# Side-chain changes in a minibinder against a NIPSNAP domain-containing protein

The site on this NIPSNAP domain-containing protein posed a problem of mixed chemistry. Arginines lay close to acidic residues, with aromatic and aliphatic side chains nearby, across both helix and strand. A binder covering such a surface must compensate for the water it displaces from charged groups while also fitting the nonpolar ones.

Target sequence: MIVDHRVYTIRPTRVADWVALYREKGYPLQERYLGRCLGWYVPVEGRHDQVVHLWAYEDQADRERRRAALYADPDWQAYLAEMKRADLLLTMENRILAPTDFSPVP

Starting minibinder, 85 residues: GEPPSPELIARLPEAKVRAAELSDRLRRSGAEFDPDSPEYRSYYAAYQLADFGWDQGILDAAEVESLIRRYEAFSPYLRELLARN

Folding the sequences together gives this model.
Amino acid sequence: MIVDHRVYTIRPTRVADWVALYREKGYPLQERYLGRCLGWYVPVEGRHDQVVHLWAYEDQADRERRRAALYADPDWQAYLAEMKRADLLLTMENRILAPTDFSPVP
Amino acid sequence: GEPPSPELIARLPEAKVRAAELSDRLRRSGAEFDPDSPEYRSYYAAYQLADFGWDQGILDAAEVESLIRRYEAFSPYLRELLARN
């Protein structure tokens, strides 16, 4: 099992706008195609312009196959076009992690 | 830049999956990358550009071709590492 730990930086004060669009149009498609969402978080303290989300997959090949299937969906392409017009996402970074045997969760 | 053709679009996921399969095998063998090696740095830059640009639909044809070449070039490096372990 691997975990894709993702951090998106969004235009300051616009996190709620980004999340609203994602909730309505992005997340349902990702839930259909991607692995298991372990958590999806908005800031409380720290970087108030960042969101954090984690996705579990069997392995990196499973992640790449599922992402390719998502990308091939015309609805996902329509979502990306809408997100590009909104121009709210500044940066994206991630880390591919594996749980240790002492991790209480993945 | 020029938008990628449907044929070119299909090739990038295939290259990514092949590299991921080799990387998964290497991790299962217990081998570790040197994060400062030129080979890993080149791969990681391609990985990050693909992850961001592919997910956001902003790659042009030249960028997709470059990413395919970089993923394909990483596979021999991974196979060599696997042969050592």

All structures and effects on binding described here were computed, and none was tested by experiment. Each round altered the baseline, the best design up to that point, and its changes were carried forward only if the prediction improved. Changed residues always belong to the binder, and target residues are identified as such.

## Round 1: W54→I

Relative to the baseline, W54→I weakened the predicted interaction. On helix 2, W54 had rested against target Y71. Isoleucine kept that contact and added a backbone hydrogen bond to the tyrosine, so the contacts alone did not explain the loss.

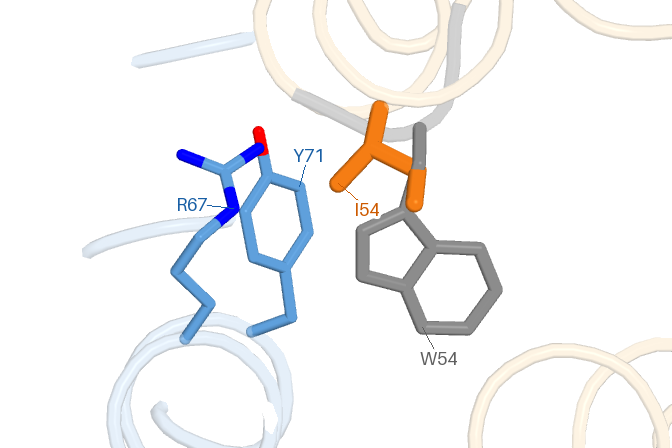
W54→I beside target R67 and Y71, with the old side chain in gray, the new one in orange and target residues in blue. Dashes in these pictures mark polar contacts in a single prediction; a bond that most other predictions lack is treated as absent in the text.

## Round 2: D24→S and F52→M

With D24→S and F52→M, the design was predicted to bind far less readily. On helix 1, D24 had hydrogen-bonded to the backbone of target Q60 and A61, while F52 on helix 2 lay against target T91 and M92. The variant could not be placed reliably, and the loss could not be assigned to either change.

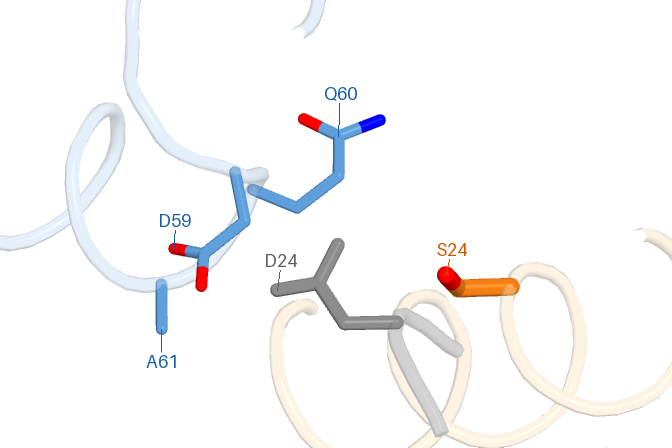
D24→S with target D59, Q60 and A61.

## Round 3: Y47→L and Q56→Y

Y47→L and Q56→Y were evaluated together, and the computed effect was unfavorable. Both lay on helix 2. Leucine gave up the hydrogen bond to target N94 and the packing against target I96, only grazing target R63 and E64. Y56 met target L89, as glutamine had.

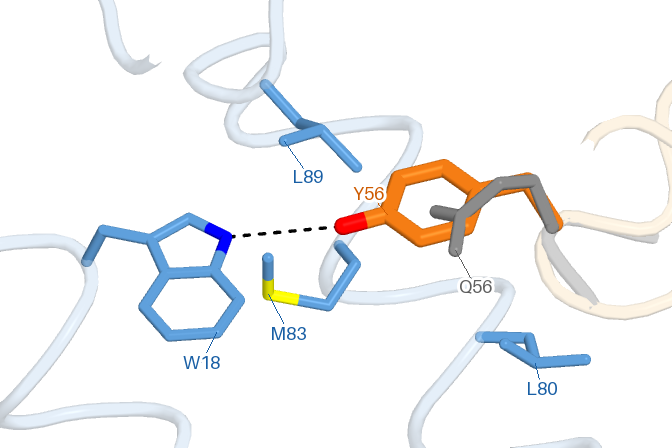
Q56→Y among target W18, L80, M83 and L89.

## Round 4: V17→K

A binder carrying V17→K was expected to fall far short of the baseline. The helix 1 valine had fitted against target E64 and R65, and no dependable arrangement emerged with lysine. A long cationic side chain may have been hard to accommodate beside the arginine, despite the neighboring glutamate.

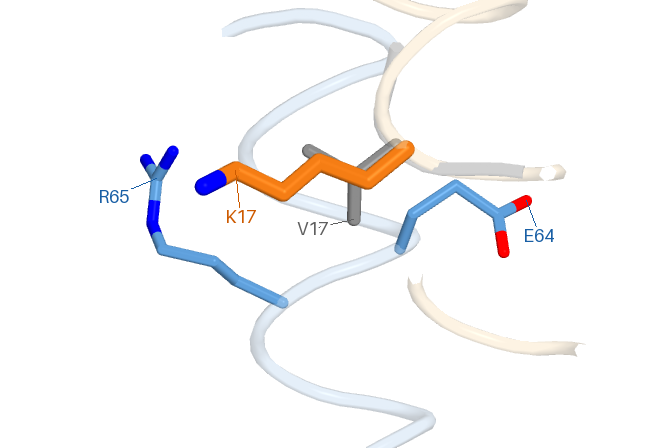
V17→K beside target E64 and R65.

## Round 5: D51→Q

D51→Q made the modeled interaction much weaker than the baseline's. From helix 2, D51 had formed salt bridges with target R6, R63 and R67, whereas the variant had no reliable placement. Glutamine can hydrogen-bond but is neutral, suggesting that this arginine cluster needed a negative charge.

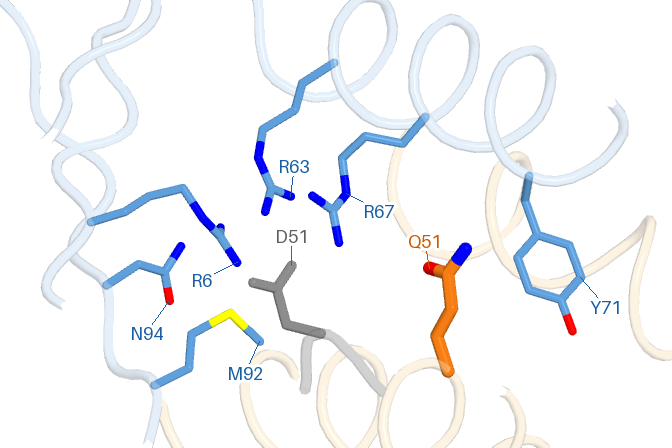
D51→Q laid onto the earlier pose, near target R6, R63 and R67.

## Round 6: V17→K and E21→Q

Given V17→K and E21→Q, the binder was predicted to engage the target much less readily. These helix 1 changes removed both the valine against target E64 and R65 and the charge that had paired with target R65. As with V17→K alone, the bound position was uncertain.

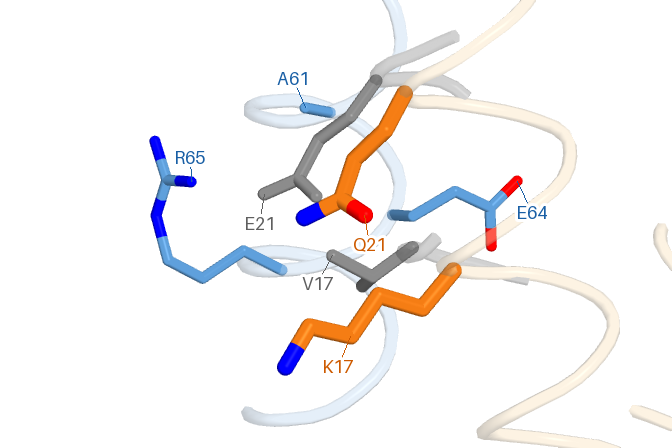
V17→K and E21→Q with target A61, E64 and R65.

## Round 7: E21→H and R27→K

For E21→H with R27→K, the prediction was strongly unfavorable. Histidine, usually uncharged, replaced the salt bridge to target R65 with faint contact at target A61 and R65. Farther along helix 1, R27 had only brushed target I2 and A98, and lysine found no lasting partner. The lost salt bridge was a plausible cause, though it was not isolated.

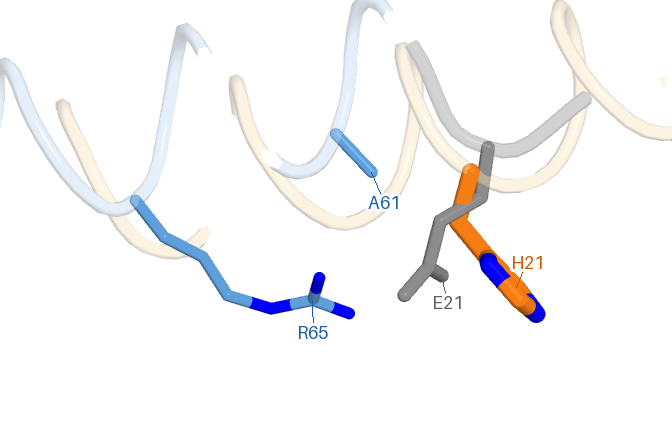
E21→H beside target A61 and R65.

## Round 8: Y47→L and D51→F

With Y47→L and D51→F included, the binder was expected to trail the baseline badly. The pair removed the hydroxyl bonded to target N94 and the carboxylate facing target R6, R63 and R67. Nonpolar side chains could supply neither interaction, and no trustworthy complex emerged.

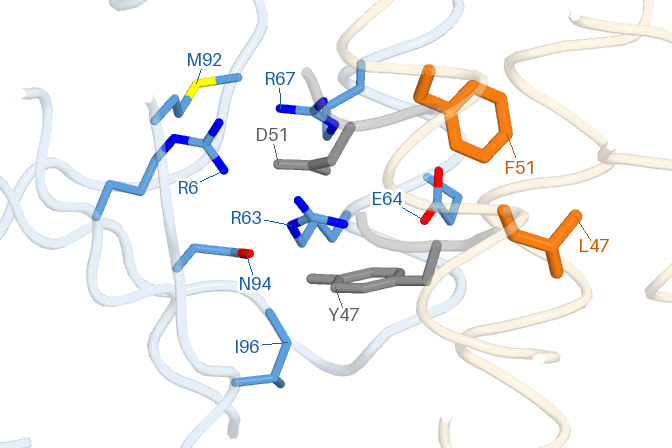
D51→F and Y47→L laid onto the earlier pose, near target R6, R63, R67 and N94.

## Round 9: D24→Y and W54→Y

Compared with the baseline, D24→Y and W54→Y greatly weakened predicted binding. Y54 still lay against target Y71, but Y24 lost the hydrogen bonds to the backbone of target Q60 and A61 and scarcely reached target I2. The binder shifted, with its P13 moving from target A68 to target E64.

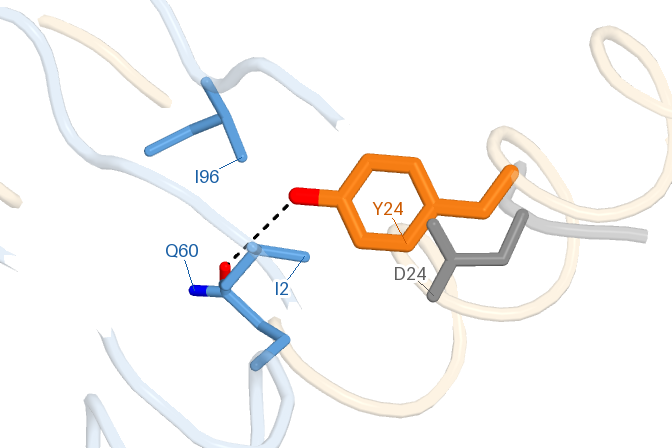
D24→Y near target I2, Q60 and I96, with the old binder laid onto the new pose.

## Round 10: V17→A and Y47→Q

After V17→A and Y47→Q, the design was predicted to bind less readily. Alanine, probably too short, made no steady contact where valine had met target E64 and R65. Glutamine did not preserve the hydrogen bond to target N94, and binder E21 also lost its salt bridge to target R65.

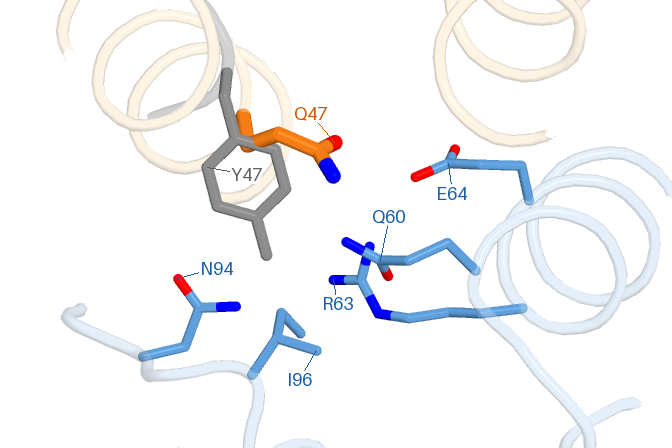
Y47→Q with target Q60, R63, E64, N94 and I96.

## Round 11: D24→A

D24→A was assessed alone, and its computed effect was strongly unfavorable. Alanine removed a like charge from beside target D59, but also the hydrogen bonds to the backbone of target Q60 and A61. Contacts rearranged at binder P13, V17 and A20, suggesting that the aspartate had held helix 1 in register.

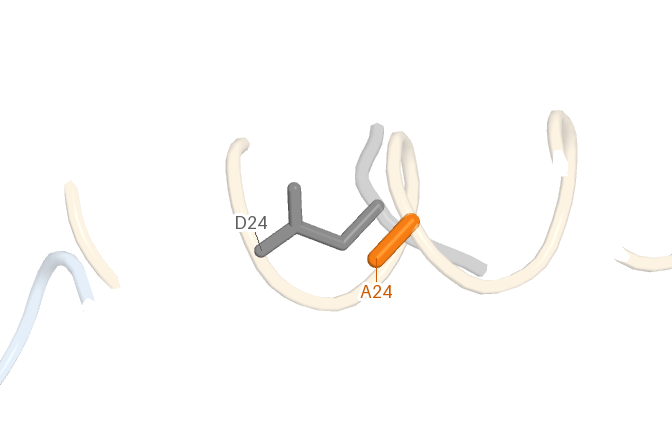
D24→A with the old binder laid onto the new pose and no target residue close enough to draw.

## Round 12: W54→I and D55→E

A binder containing W54→I and D55→E was expected to underperform the baseline. I54 stayed against target Y71. Its helix 2 neighbor E55 kept the salt bridges to target R6 and R67, hydrogen-bonded to target Y8 and touched target Y71 and M92. These added contacts did not explain the result, and the starting design remained the baseline.

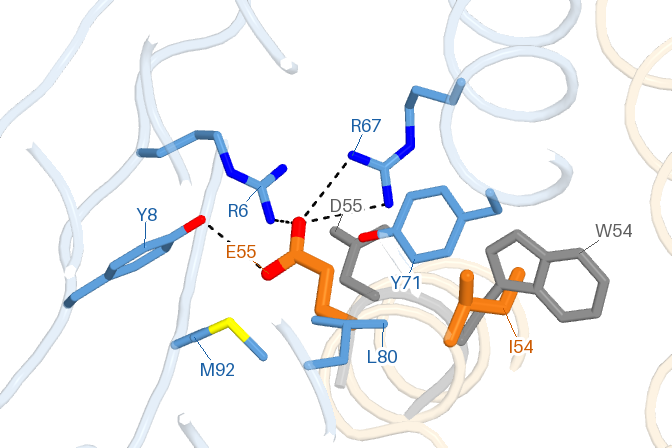
D55→E and W54→I with target R6, Y8, R67, Y71 and M92.

## Round 13: D51→E

Relative to the baseline, D51→E strengthened the predicted interaction, and it was carried forward. Glutamate retained the salt bridges to target R6, R63 and R67 and reached target N94. Its extra methylene may have positioned the charge better among the arginines, outweighing its new proximity to the acidic target residues D4 and E64.

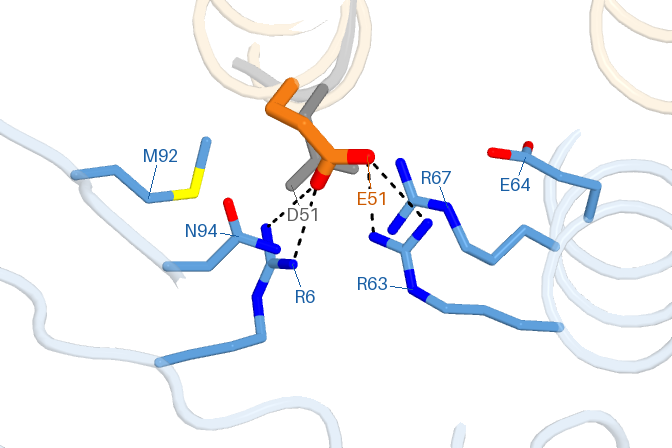
D51→E among target R6, R63, E64, R67 and N94.

## Round 14: P13→F and D55→E

With P13→F and D55→E, the design was predicted to bind more readily, and both changes joined the baseline. On helix 1, proline had made only marginal contact with target A68, whereas phenylalanine spread across target R67, A68 and Y71. E55 kept a salt bridge to target R67 and a hydrogen bond to target Y71 but lost the pairing with target R6. Burial of the ring may have helped, although the two effects were not separated.

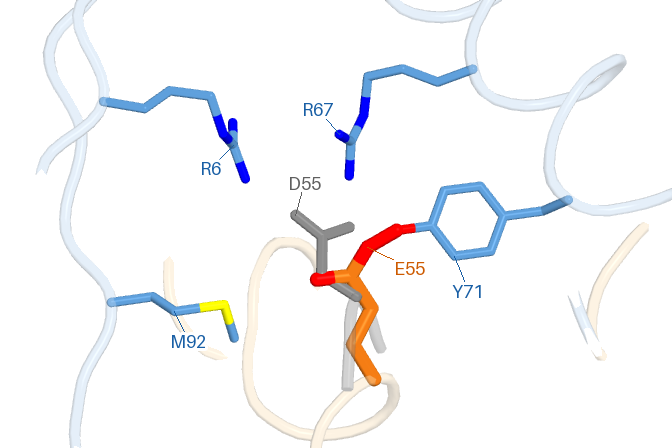
D55→E with target R6, R67, Y71 and M92.

## Round 15: D24→L

The computed verdict on D24→L was strongly unfavorable. Leucine resembles aspartate in shape, but its side chain could not hydrogen-bond to the backbone of target Q60 and A61, and it merely grazed target A98. The binder shifted, drawing its F13 away from target R67 and Y71.

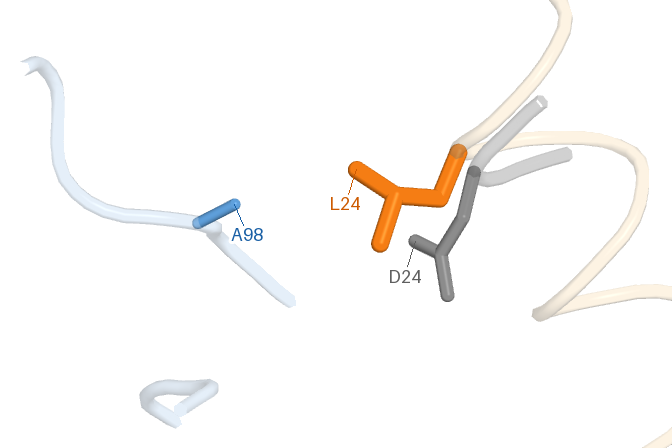
D24→L near target A98, with the old binder laid onto the new pose.

## Round 16: E51→W and E55→L

Carrying E51→W and E55→L, the binder was expected to perform far below the baseline. Tryptophan settled against target Y71 and M92, and leucine against target L80. This packing apparently could not replace the salt bridges to target R6, R63 and R67.

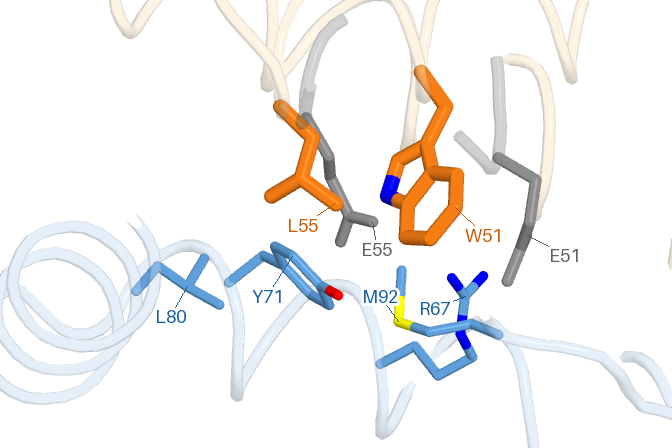
E51→W and E55→L near target R67, Y71, L80 and M92, with the old binder laid onto the new pose.

## Round 17: W54→I and G57→L

W54→I and G57→L made the modeled interaction stronger than the baseline's, and both were retained. Isoleucine maintained the contact with target Y71. In the loop after helix 2, glycine had hardly touched target K84, whereas leucine lay against target L80, A81 and K84 and made a backbone hydrogen bond to that lysine. Since W54→I alone had been unfavorable, leucine was the likelier source of the gain, but that earlier round had used a different baseline.

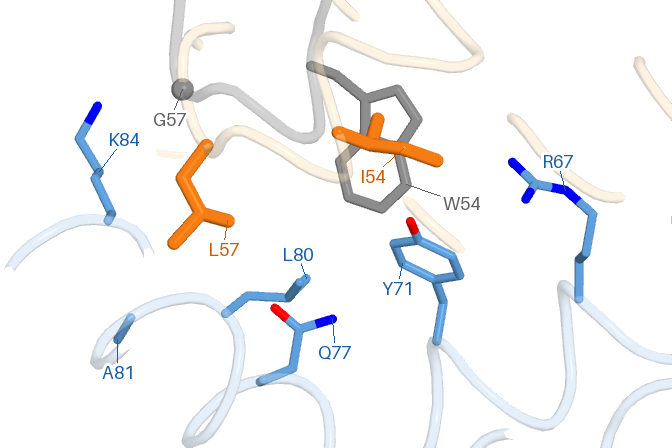
G57→L and W54→I with target Y71, L80, A81 and K84.

## Round 18: D24→T

With D24→T, the design was predicted to bind less readily, and the baseline stood. Threonine stayed against target D59 but did not reproduce the hydrogen bonds to the backbone of target Q60 and A61. A small polar side chain thus appeared insufficient.

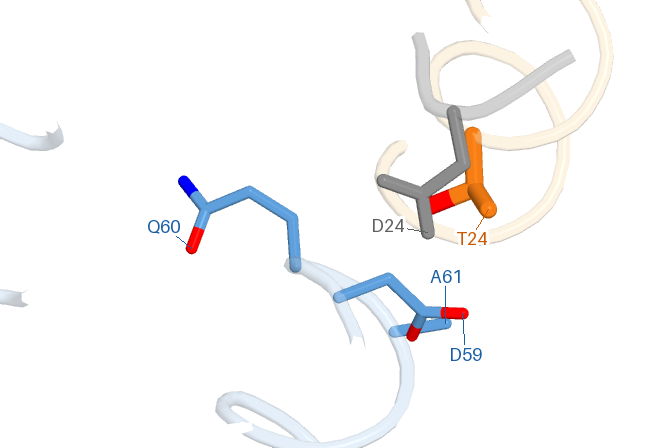
D24→T beside target D59, Q60 and A61.

## The final design and what the predictions favored

The best design came from round 17 and combined P13→F, D51→E, W54→I, D55→E and G57→L. Its predicted binding was far better than that of the starting design, and its interface was modeled with confidence.

Final sequence: GEPPSPELIARLFEAKVRAAELSDRLRRSGAEFDPDSPEYRSYYAAYQLAEFGIEQLILDAAEVESLIRRYEAFSPYLRELLARN

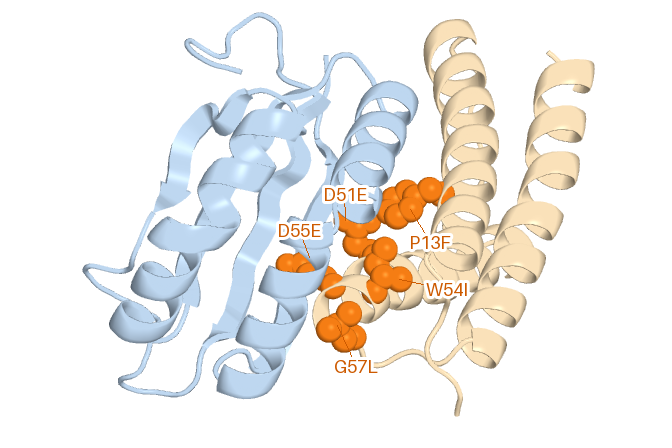
The final complex, with the target in pale blue, the binder in pale orange and side chains that differ from the start as orange spheres.

The predictions favored two acidic anchors on the binder. Position 51 needed a carboxylate facing target R6, R63 and R67, with glutamate preferred to aspartate. Position 24 needed aspartate, which hydrogen-bonded to the backbone of target Q60 and A61 and outperformed every replacement tried, despite the nearby charge of target D59.

Around these anchors, the favored binder kept a compact nonpolar V17 against target E64 and R65. On the less direct evidence of paired changes, it also had acids at 21 and 55 facing target arginines, Y47 hydrogen-bonded to target N94, and F52 against the target strand around M92. Hydrophobic F13 and L57 extended its coverage toward target Y71 and L80, respectively.

The predictions disfavored neutralizing either anchor, placing lysine at 17, or exchanging salt bridges for hydrophobic bulk. Added nonpolar surface accompanied gains where the original residue had made little contact and the charged center remained intact.